# Side-chain swaps in a minibinder against a META domain-containing protein

The target was a META domain-containing protein from Paracoccaceae.

Target sequence: MTRLLPFIALLSMAACQDEGAGVDPLAALPTGSQWQVVSVSGQPVPEGIFVTIERPEPAVLAGTSGCNRYSAALAAKDGKVSIGALAGTRMMCPPPAMETETAFHSVIGRVTEMRQTGETLDLLAGDTVVISARK

Starting minibinder sequence: GRVFSYEELYRIARNYYEFYREQGIPVEELYDHLVENRAAGESEEERRRFERNLRRIIRRLKAQ

Modelled complex:
Amino acid sequence: MTRLLPFIALLSMAACQDEGAGVDPLAALPTGSQWQVVSVSGQPVPEGIFVTIERPEPAVLAGTSGCNRYSAALAAKDGKVSIGALAGTRMMCPPPAMETETAFHSVIGRVTEMRQTGETLDLLAGDTVVISARK
Amino acid sequence: GRVFSYEELYRIARNYYEFYREQGIPVEELYDHLVENRAAGESEEERRRFERNLRRIIRRLKAQ
Repeated sequence: MTRLLPFIALLSMAACQDEGAGVDPLAALPTGSQWQVVSVSGQPVPEGIFVTIERPEPAVLAGTSGCNRYSAALAAKDGKVSIGALAGTRMMCPPPAMETETAFHSVIGRVTEMRQTGETLDLLAGDTVVISARK
Repeated sequence: GRVFSYEELYRIARNYYEFYREQGIPVEELYDHLVENRAAGESEEERRRFERNLRRIIRRLKAQ
């Protein structure tokens, strides 16, 4: 007794795309997500200054670095996060915002891993958390 | 996202306004600068309130 198996196509479609859940080094930052940075190199972002991590397109990281907006190439390379050189505006800001931008710029290009735990996103340079963010 | 009260936004905008004057930066750039560099994840209502309040604040600062 042969079963009618024309609906098996649904099963094979579901199986074809799994590289293993959580293996994508960019999975914590899906396209369209936005995170607010709360610390850079272990230092809290001061009140009234905003630093964000956004992914407006699959290959683009963007946001504000405390004073200016930035964008960079975003990729997965060898199972790790790769962030390219930052481009952005060059407005001047009062010292606390400029200091925040300098700190963000000094670490963001060294990020090799993203790690989400609940509502916290950590960005790591090697084994060191260099940026922590909240949703 | 984080929502600024009117008073918080006033303090921020005044600090930037005074800095712009001291540095000779055109005050006309202040609105766009602060709008582009606001919190992540704000709702449409929060965005409209922020922009409305910021316009009022800058007008007030320029009239001093």

All structures and effects on binding were computed, not measured, and reflect a prediction model's assessment of the interface.

## Design 1: H33->W

Swapping H33, in the binder's second helix, for tryptophan was expected to reduce affinity sharply. The histidine had hydrogen-bonded to the backbone of target C67 and rested against target M91, whereas the variant could not be placed reliably on the target. The larger ring may have been unable to fit where histidine reached the backbone.

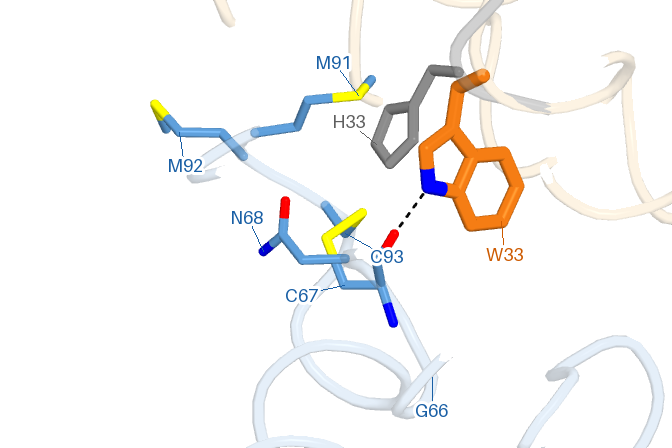
H33->W beside target C67, N68 and M91, with the old side chain in gray, the new one in orange and target residues in blue. Throughout, dashed lines are the polar contacts of just the one model drawn; the description keeps to bonds found in a majority of the models.

## Design 2: I25->W

The modelled interaction got weaker when I25, in the loop between the binder's first two helices, became tryptophan. Isoleucine had made a nonpolar contact with target M92, and the swap left the binding mode uncertain. Both side chains are hydrophobic, so size or shape was the likelier problem.

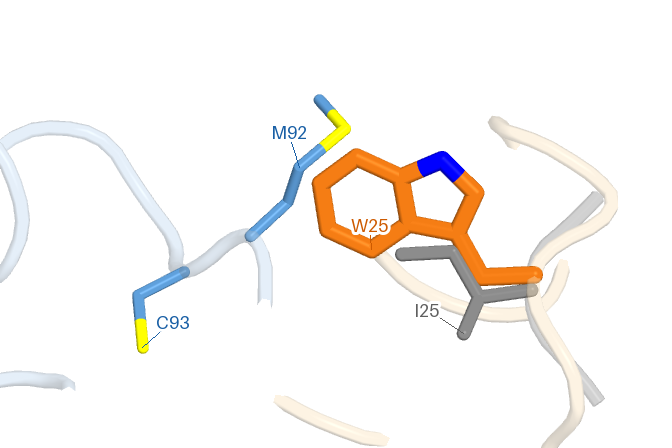
I25->W near target M92 and C93, with the variant laid onto the earlier design's pose.

## Design 3: Y16->H

Histidine in place of Y16, in the binder's first helix, was predicted to diminish binding. Tyrosine had lain against target C93 and P94, but no dependable arrangement emerged for the variant. A smaller, more polar ring would plausibly cover these nonpolar residues less well.

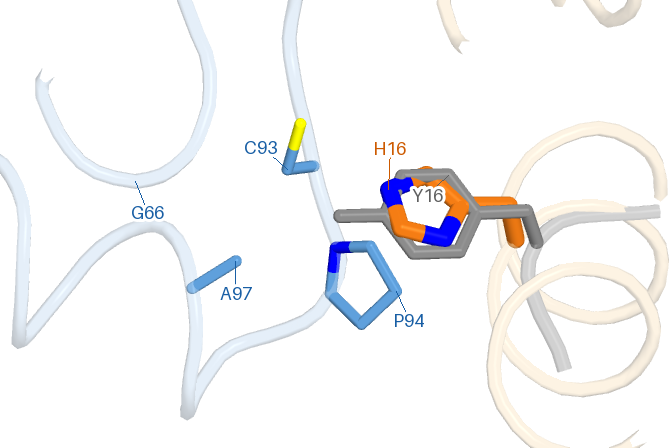
Y16->H with target G66, C93, P94 and A97.

## Design 4: F19->L

With F19->L in the binder's first helix, the modelled interaction became much weaker. Phenylalanine had spanned target loop residues M92, C93 and P94, and without it the complex was poorly defined. Leucine preserves hydrophobicity, which suggested that the broad, flat face of the ring mattered.

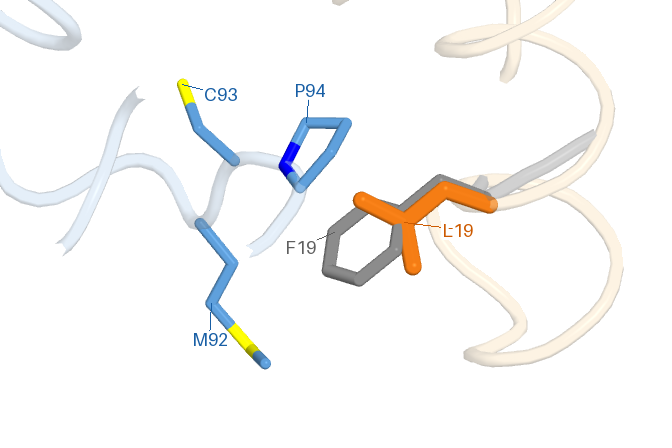
F19->L superimposed on the earlier design's pose, beside target M92, C93 and P94.

## Design 5: N37->Q

Lengthening N37 to glutamine in the binder's second helix left predicted affinity about the same. Asparagine had hydrogen-bonded to target T64 and the C67 backbone while touching N68. Glutamine retained the C67 bond and leaned on that residue, but let go of T64 and N68. Elsewhere, a backbone hydrogen bond formed from binder R38 to target R69 as one from binder G41 to target Q34 disappeared. These changes may have offset each other, and the swap was not kept.

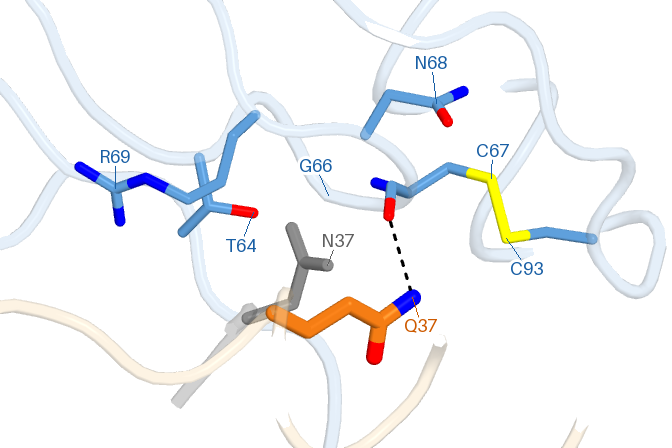
N37->Q among target T64, C67, N68 and R69.

## Design 6: N15->Y

Tyrosine at N15, in the binder's first helix, was predicted to diminish binding greatly. Asparagine had only grazed target P94, yet the variant had no trustworthy position on the target. Losing so marginal a contact did not explain the drop, though the added bulk may have contributed.

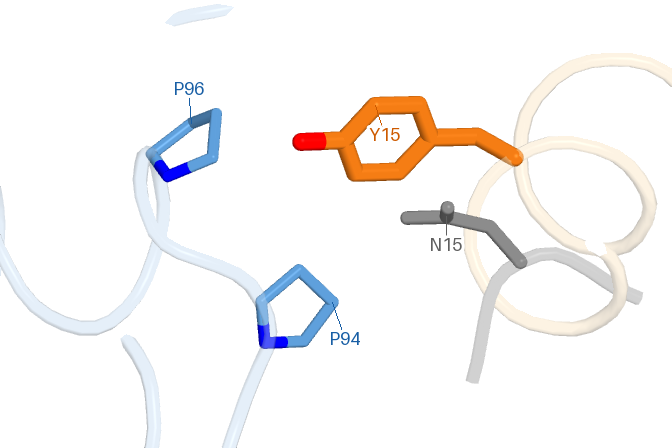
N15->Y near target P94 and P96.

## Design 7: E42->M

Replacing the binder's loop residue E42 with methionine was expected to reduce affinity. Glutamate had no persistent partner on the target, and the variant's placement was uncertain, so the contacts offered no explanation.

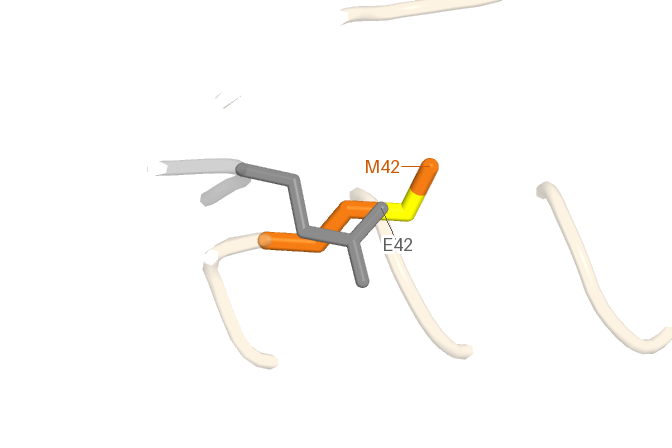
E42->M, with no target residue close enough to be drawn.

## Design 8: Y16->W

The binder swap Y16->W weakened the modelled interaction. Tyrosine's fit against target C93 and P94 gave way to an unresolved binding mode. Since histidine had also fallen short, an aromatic ring alone appeared insufficient at this first-helix position.

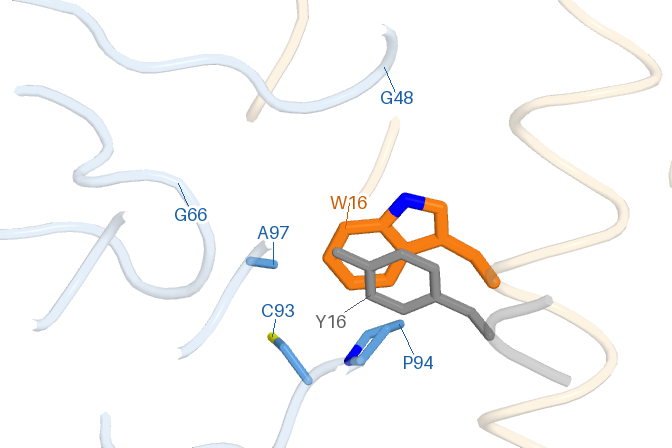
Y16->W alongside target G48, G66, C93 and P94.

## Design 9: N37->Y

Predicted affinity fell when binder N37 became tyrosine. The small amide had hydrogen-bonded to target T64 and the C67 backbone, while the tyrosine variant could not be positioned with confidence. Given that glutamine was tolerated, this site seemed better suited to a slender amide than to a bulky ring.

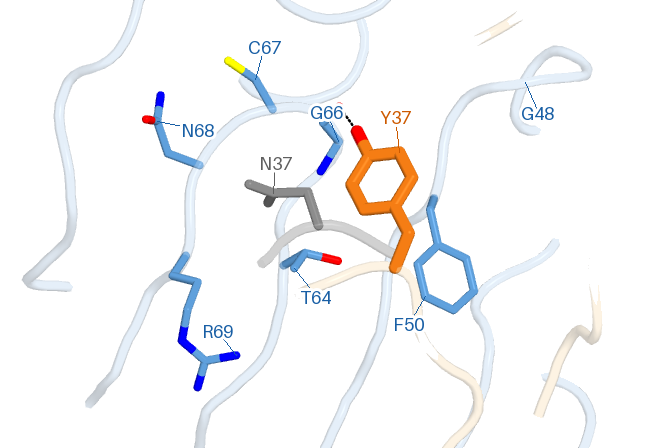
N37->Y with target F50, T64, C67 and N68.

## Design 10: Y16->M

Methionine at binder position 16 was expected to reduce affinity severely. No well-defined interface replaced the one in which tyrosine met target C93 and P94. Aromatic rings often stack favorably against proline, and a flexible chain probably could not supply the same surface. The starting design remained the current lead.

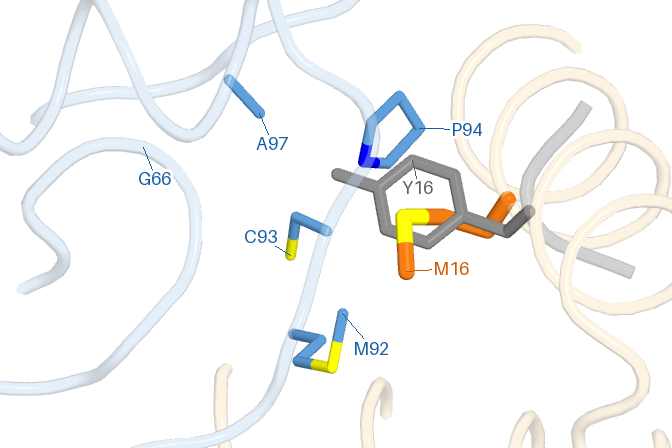
Y16->M beside target M92, C93 and P94.

## Design 11: F4->L

Changing F4 to leucine in the binder's N-terminal loop was predicted to boost binding. Phenylalanine had touched target G48 and F50, whereas leucine touched only F50. The smaller side chain may have settled more easily there, although the contacts alone did not account for the gain. This design became the current lead.

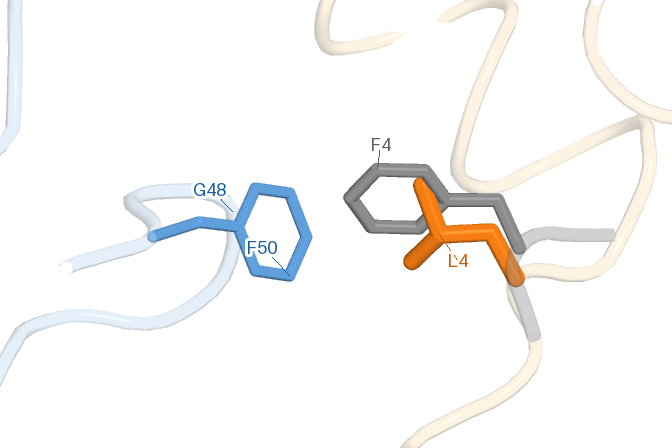
F4->L next to target G48 and F50.

## Design 12: H33->K

Lysine at binder position 33 made the modelled interaction weaker than in the current lead. It preserved histidine's contacts with the target's C67 backbone and M91, hydrogen-bonded to N68 and reached C93. Binder E29 and A40 also gained contacts with target M91 and Q36, respectively. However, binder E36 lost its backbone hydrogen bond to target R69, and binder N37 parted from target N68. Those losses, or the cost of confining a flexible charged chain, may have outweighed the additions.

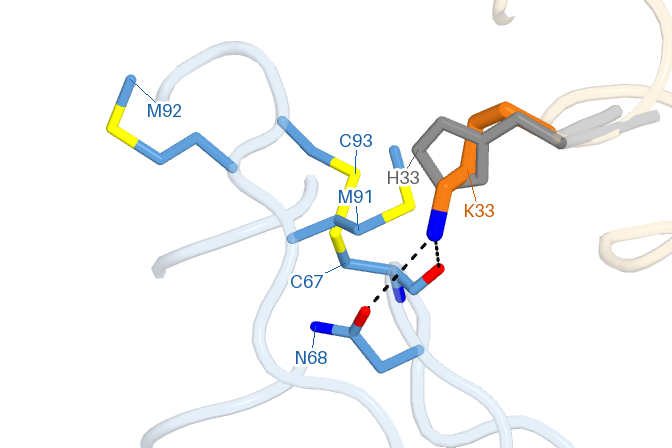
H33->K among target C67, N68, M91 and C93.

## Design 13: Y20->F

The swap Y20->F, in the binder's first helix, made no appreciable difference to predicted binding. Tyrosine had skimmed target M91 and M92, and phenylalanine sat more firmly against M91. Meanwhile, binder H33 exchanged its hydrogen bond to target C67 for simple packing, and binder N37 lost touch with target N68. Better nonpolar contact perhaps balanced these losses, and Y20 was retained.

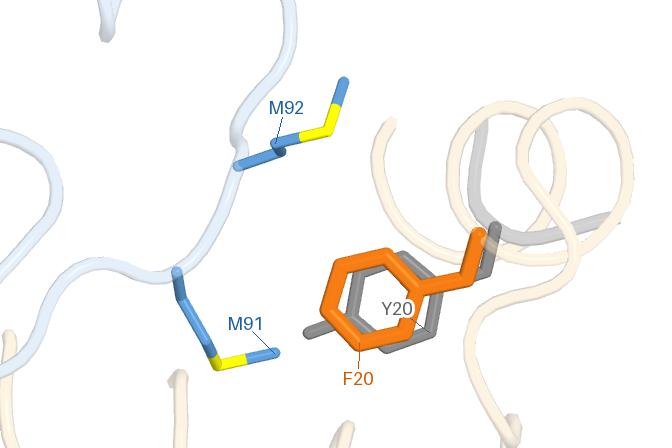
Y20->F near target M91 and M92.

## Design 14: R38->Y

Introducing tyrosine at R38, in the binder's second helix, was expected to enhance affinity. Arginine had merely brushed target F50, T52 and T64. Tyrosine lay against target G48 and F50 and hydrogen-bonded to the G48 backbone, a pairing of ring and polar tip that appeared to suit this loop.

Contacts also formed between binder R2 and target F50 and between binder N15 and target P94. Binder N37 shifted its packing from target T64 and N68 to C67, and binder E36 lost its backbone bond to target R69. Y38 joined L4 in the current lead.

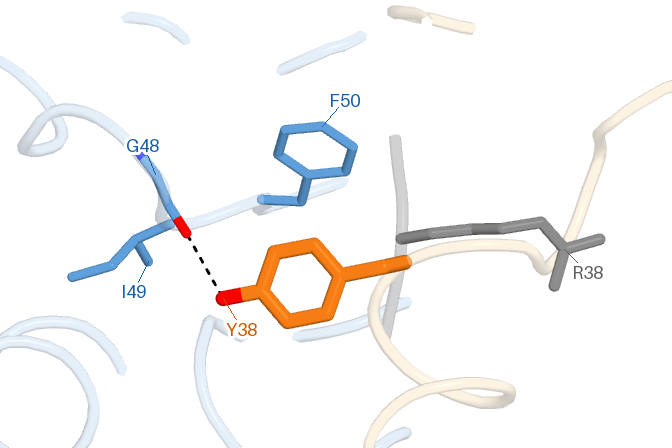
R38->Y beside target G48, I49 and F50.

## Design 15: H33->F

The modelled interaction got far weaker with phenylalanine at binder position 33. The new ring touched target M91 and C93 but could not reproduce histidine's hydrogen bond to the C67 backbone. Packing also lapsed between binder N15 and target P94 and between binder N37 and target C67. With tryptophan and lysine also unfavorable, the site seemed to need both histidine's compact shape and its hydrogen bonding.

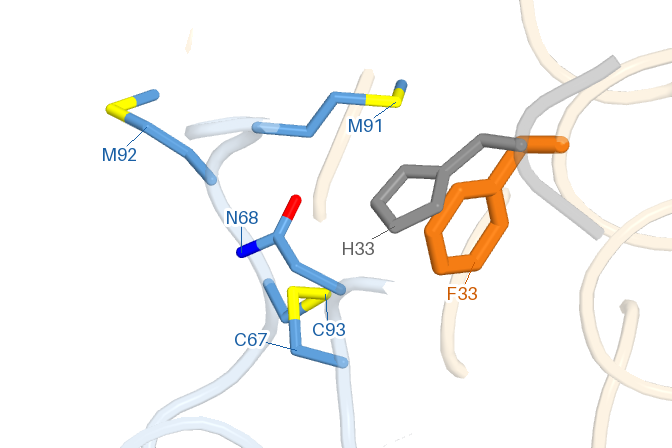
H33->F with target C67, M91 and C93.

## Design 16: Y38->F

Removing the hydroxyl of binder Y38 by a swap to phenylalanine was predicted to diminish binding steeply. The ring still met target F50, but both the packing and the hydrogen bond at target G48 vanished. This pointed to the hydroxyl as a major part of tyrosine's contribution, and Y38 stayed.

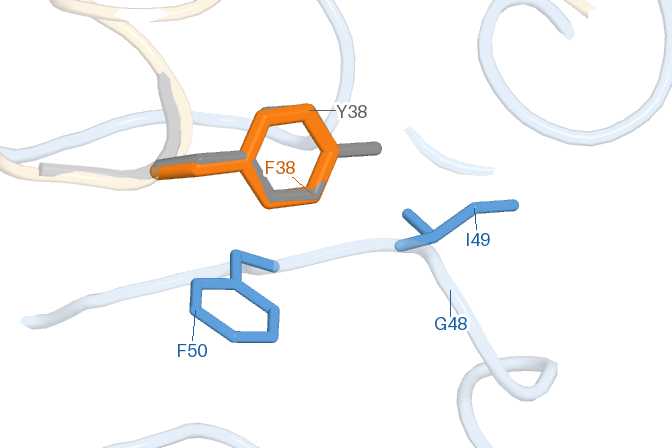
Y38->F alongside target G48, I49 and F50.

## Design 17: G41->Q

When the binder's loop residue G41 became glutamine, the modelled interaction got stronger. In the current lead, glycine had scarcely reached target Q34. Glutamine rested against that strand residue and hydrogen-bonded to it through its own backbone, restoring a bond seen in the starting design. The side chain probably added contact surface and may have steadied the loop. The swap was carried forward with L4 and Y38.

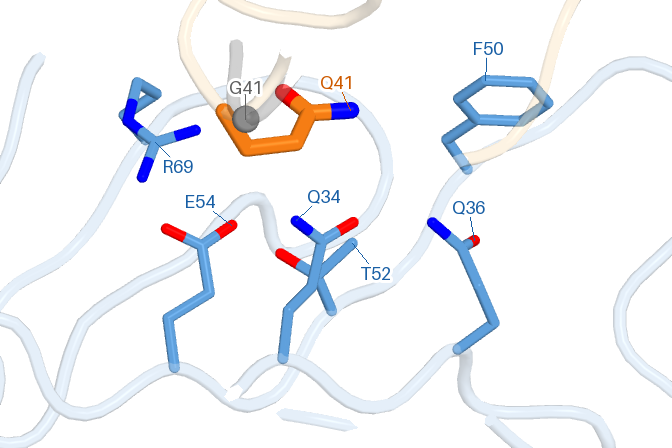
G41->Q near target Q34, Q36, T52 and R69.

## Design 18: N15->E

Expected affinity was essentially unchanged by glutamate at binder position 15. It lay against target P94, which asparagine had touched only lightly, but the closer contact brought no evident benefit. The position seemed to accept a slim polar chain more readily than the tyrosine tried earlier. The current lead kept N15.

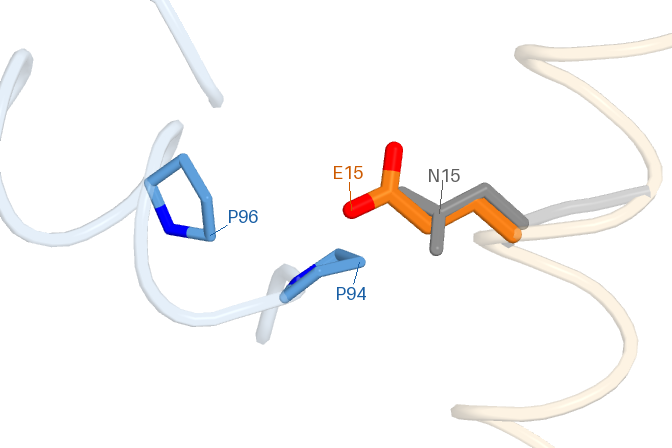
N15->E next to target P94 and P96.

## Design 19: Y16->F

Phenylalanine in place of binder Y16 was expected to reduce affinity greatly. The ring still covered target C93 and P94, but contacts shifted elsewhere. Binder R2 gained a backbone hydrogen bond to target Q34, binder R11 a salt bridge with target E47, and binder F19 a contact with target P95. Binder Q23 and E36 separated from target M92 and R69, respectively, and binder N37 lost a hydrogen bond to the target's G66 backbone. Tyrosine's hydroxyl may have helped align the interface, although no target partner for it was identified.

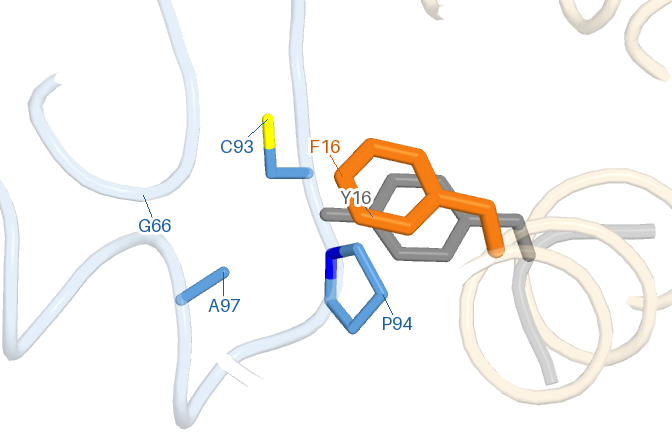
Y16->F beside target G66, C93, P94 and A97.

## The design combining F4->L, R38->Y and G41->Q

Design 17 was the best overall, with a confidently modelled interface and much stronger predicted binding than the starting minibinder.

Final sequence: GRVLSYEELYRIARNYYEFYREQGIPVEELYDHLVENYAAQESEEERRRFERNLRRIIRRLKAQ

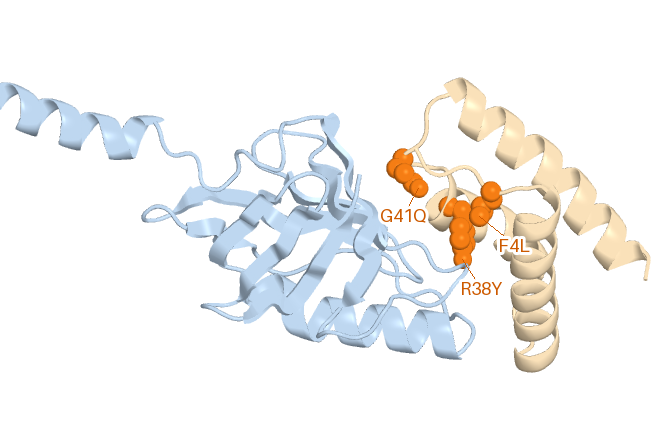
The whole final complex, with the target in pale blue, the binder in pale orange and the side chains changed by F4->L, R38->Y and G41->Q as orange spheres.

## What the predictions favored against this target

Along the target loop from M91 to P94, the predictions favored closely fitted, largely nonpolar cover from binder Y16, F19 and I25, with binder Q23 also touching target M92. Position 16 preferred tyrosine to every alternative tried, even phenylalanine. Position 19 preferred an aromatic ring to leucine, and position 25 preferred isoleucine to tryptophan.

The target backbone at G66 and C67 called for modestly sized hydrogen-bonding groups: histidine at binder position 33 and an amide at 37. Around target G48 and F50, the favored binder residues were leucine at 4 and tyrosine at 38, whose hydroxyl appeared to secure the backbone contact. Glutamine at binder position 41 extended the packing to target Q34.

The predictions argued against oversized rings at binder positions 15, 25, 33 and 37, lysine at 33, methionine at 42, and removal of the hydroxyl from Y16 or Y38. Extra contacts alone did not ensure higher predicted affinity, so each swap had to be judged together with what it disturbed elsewhere.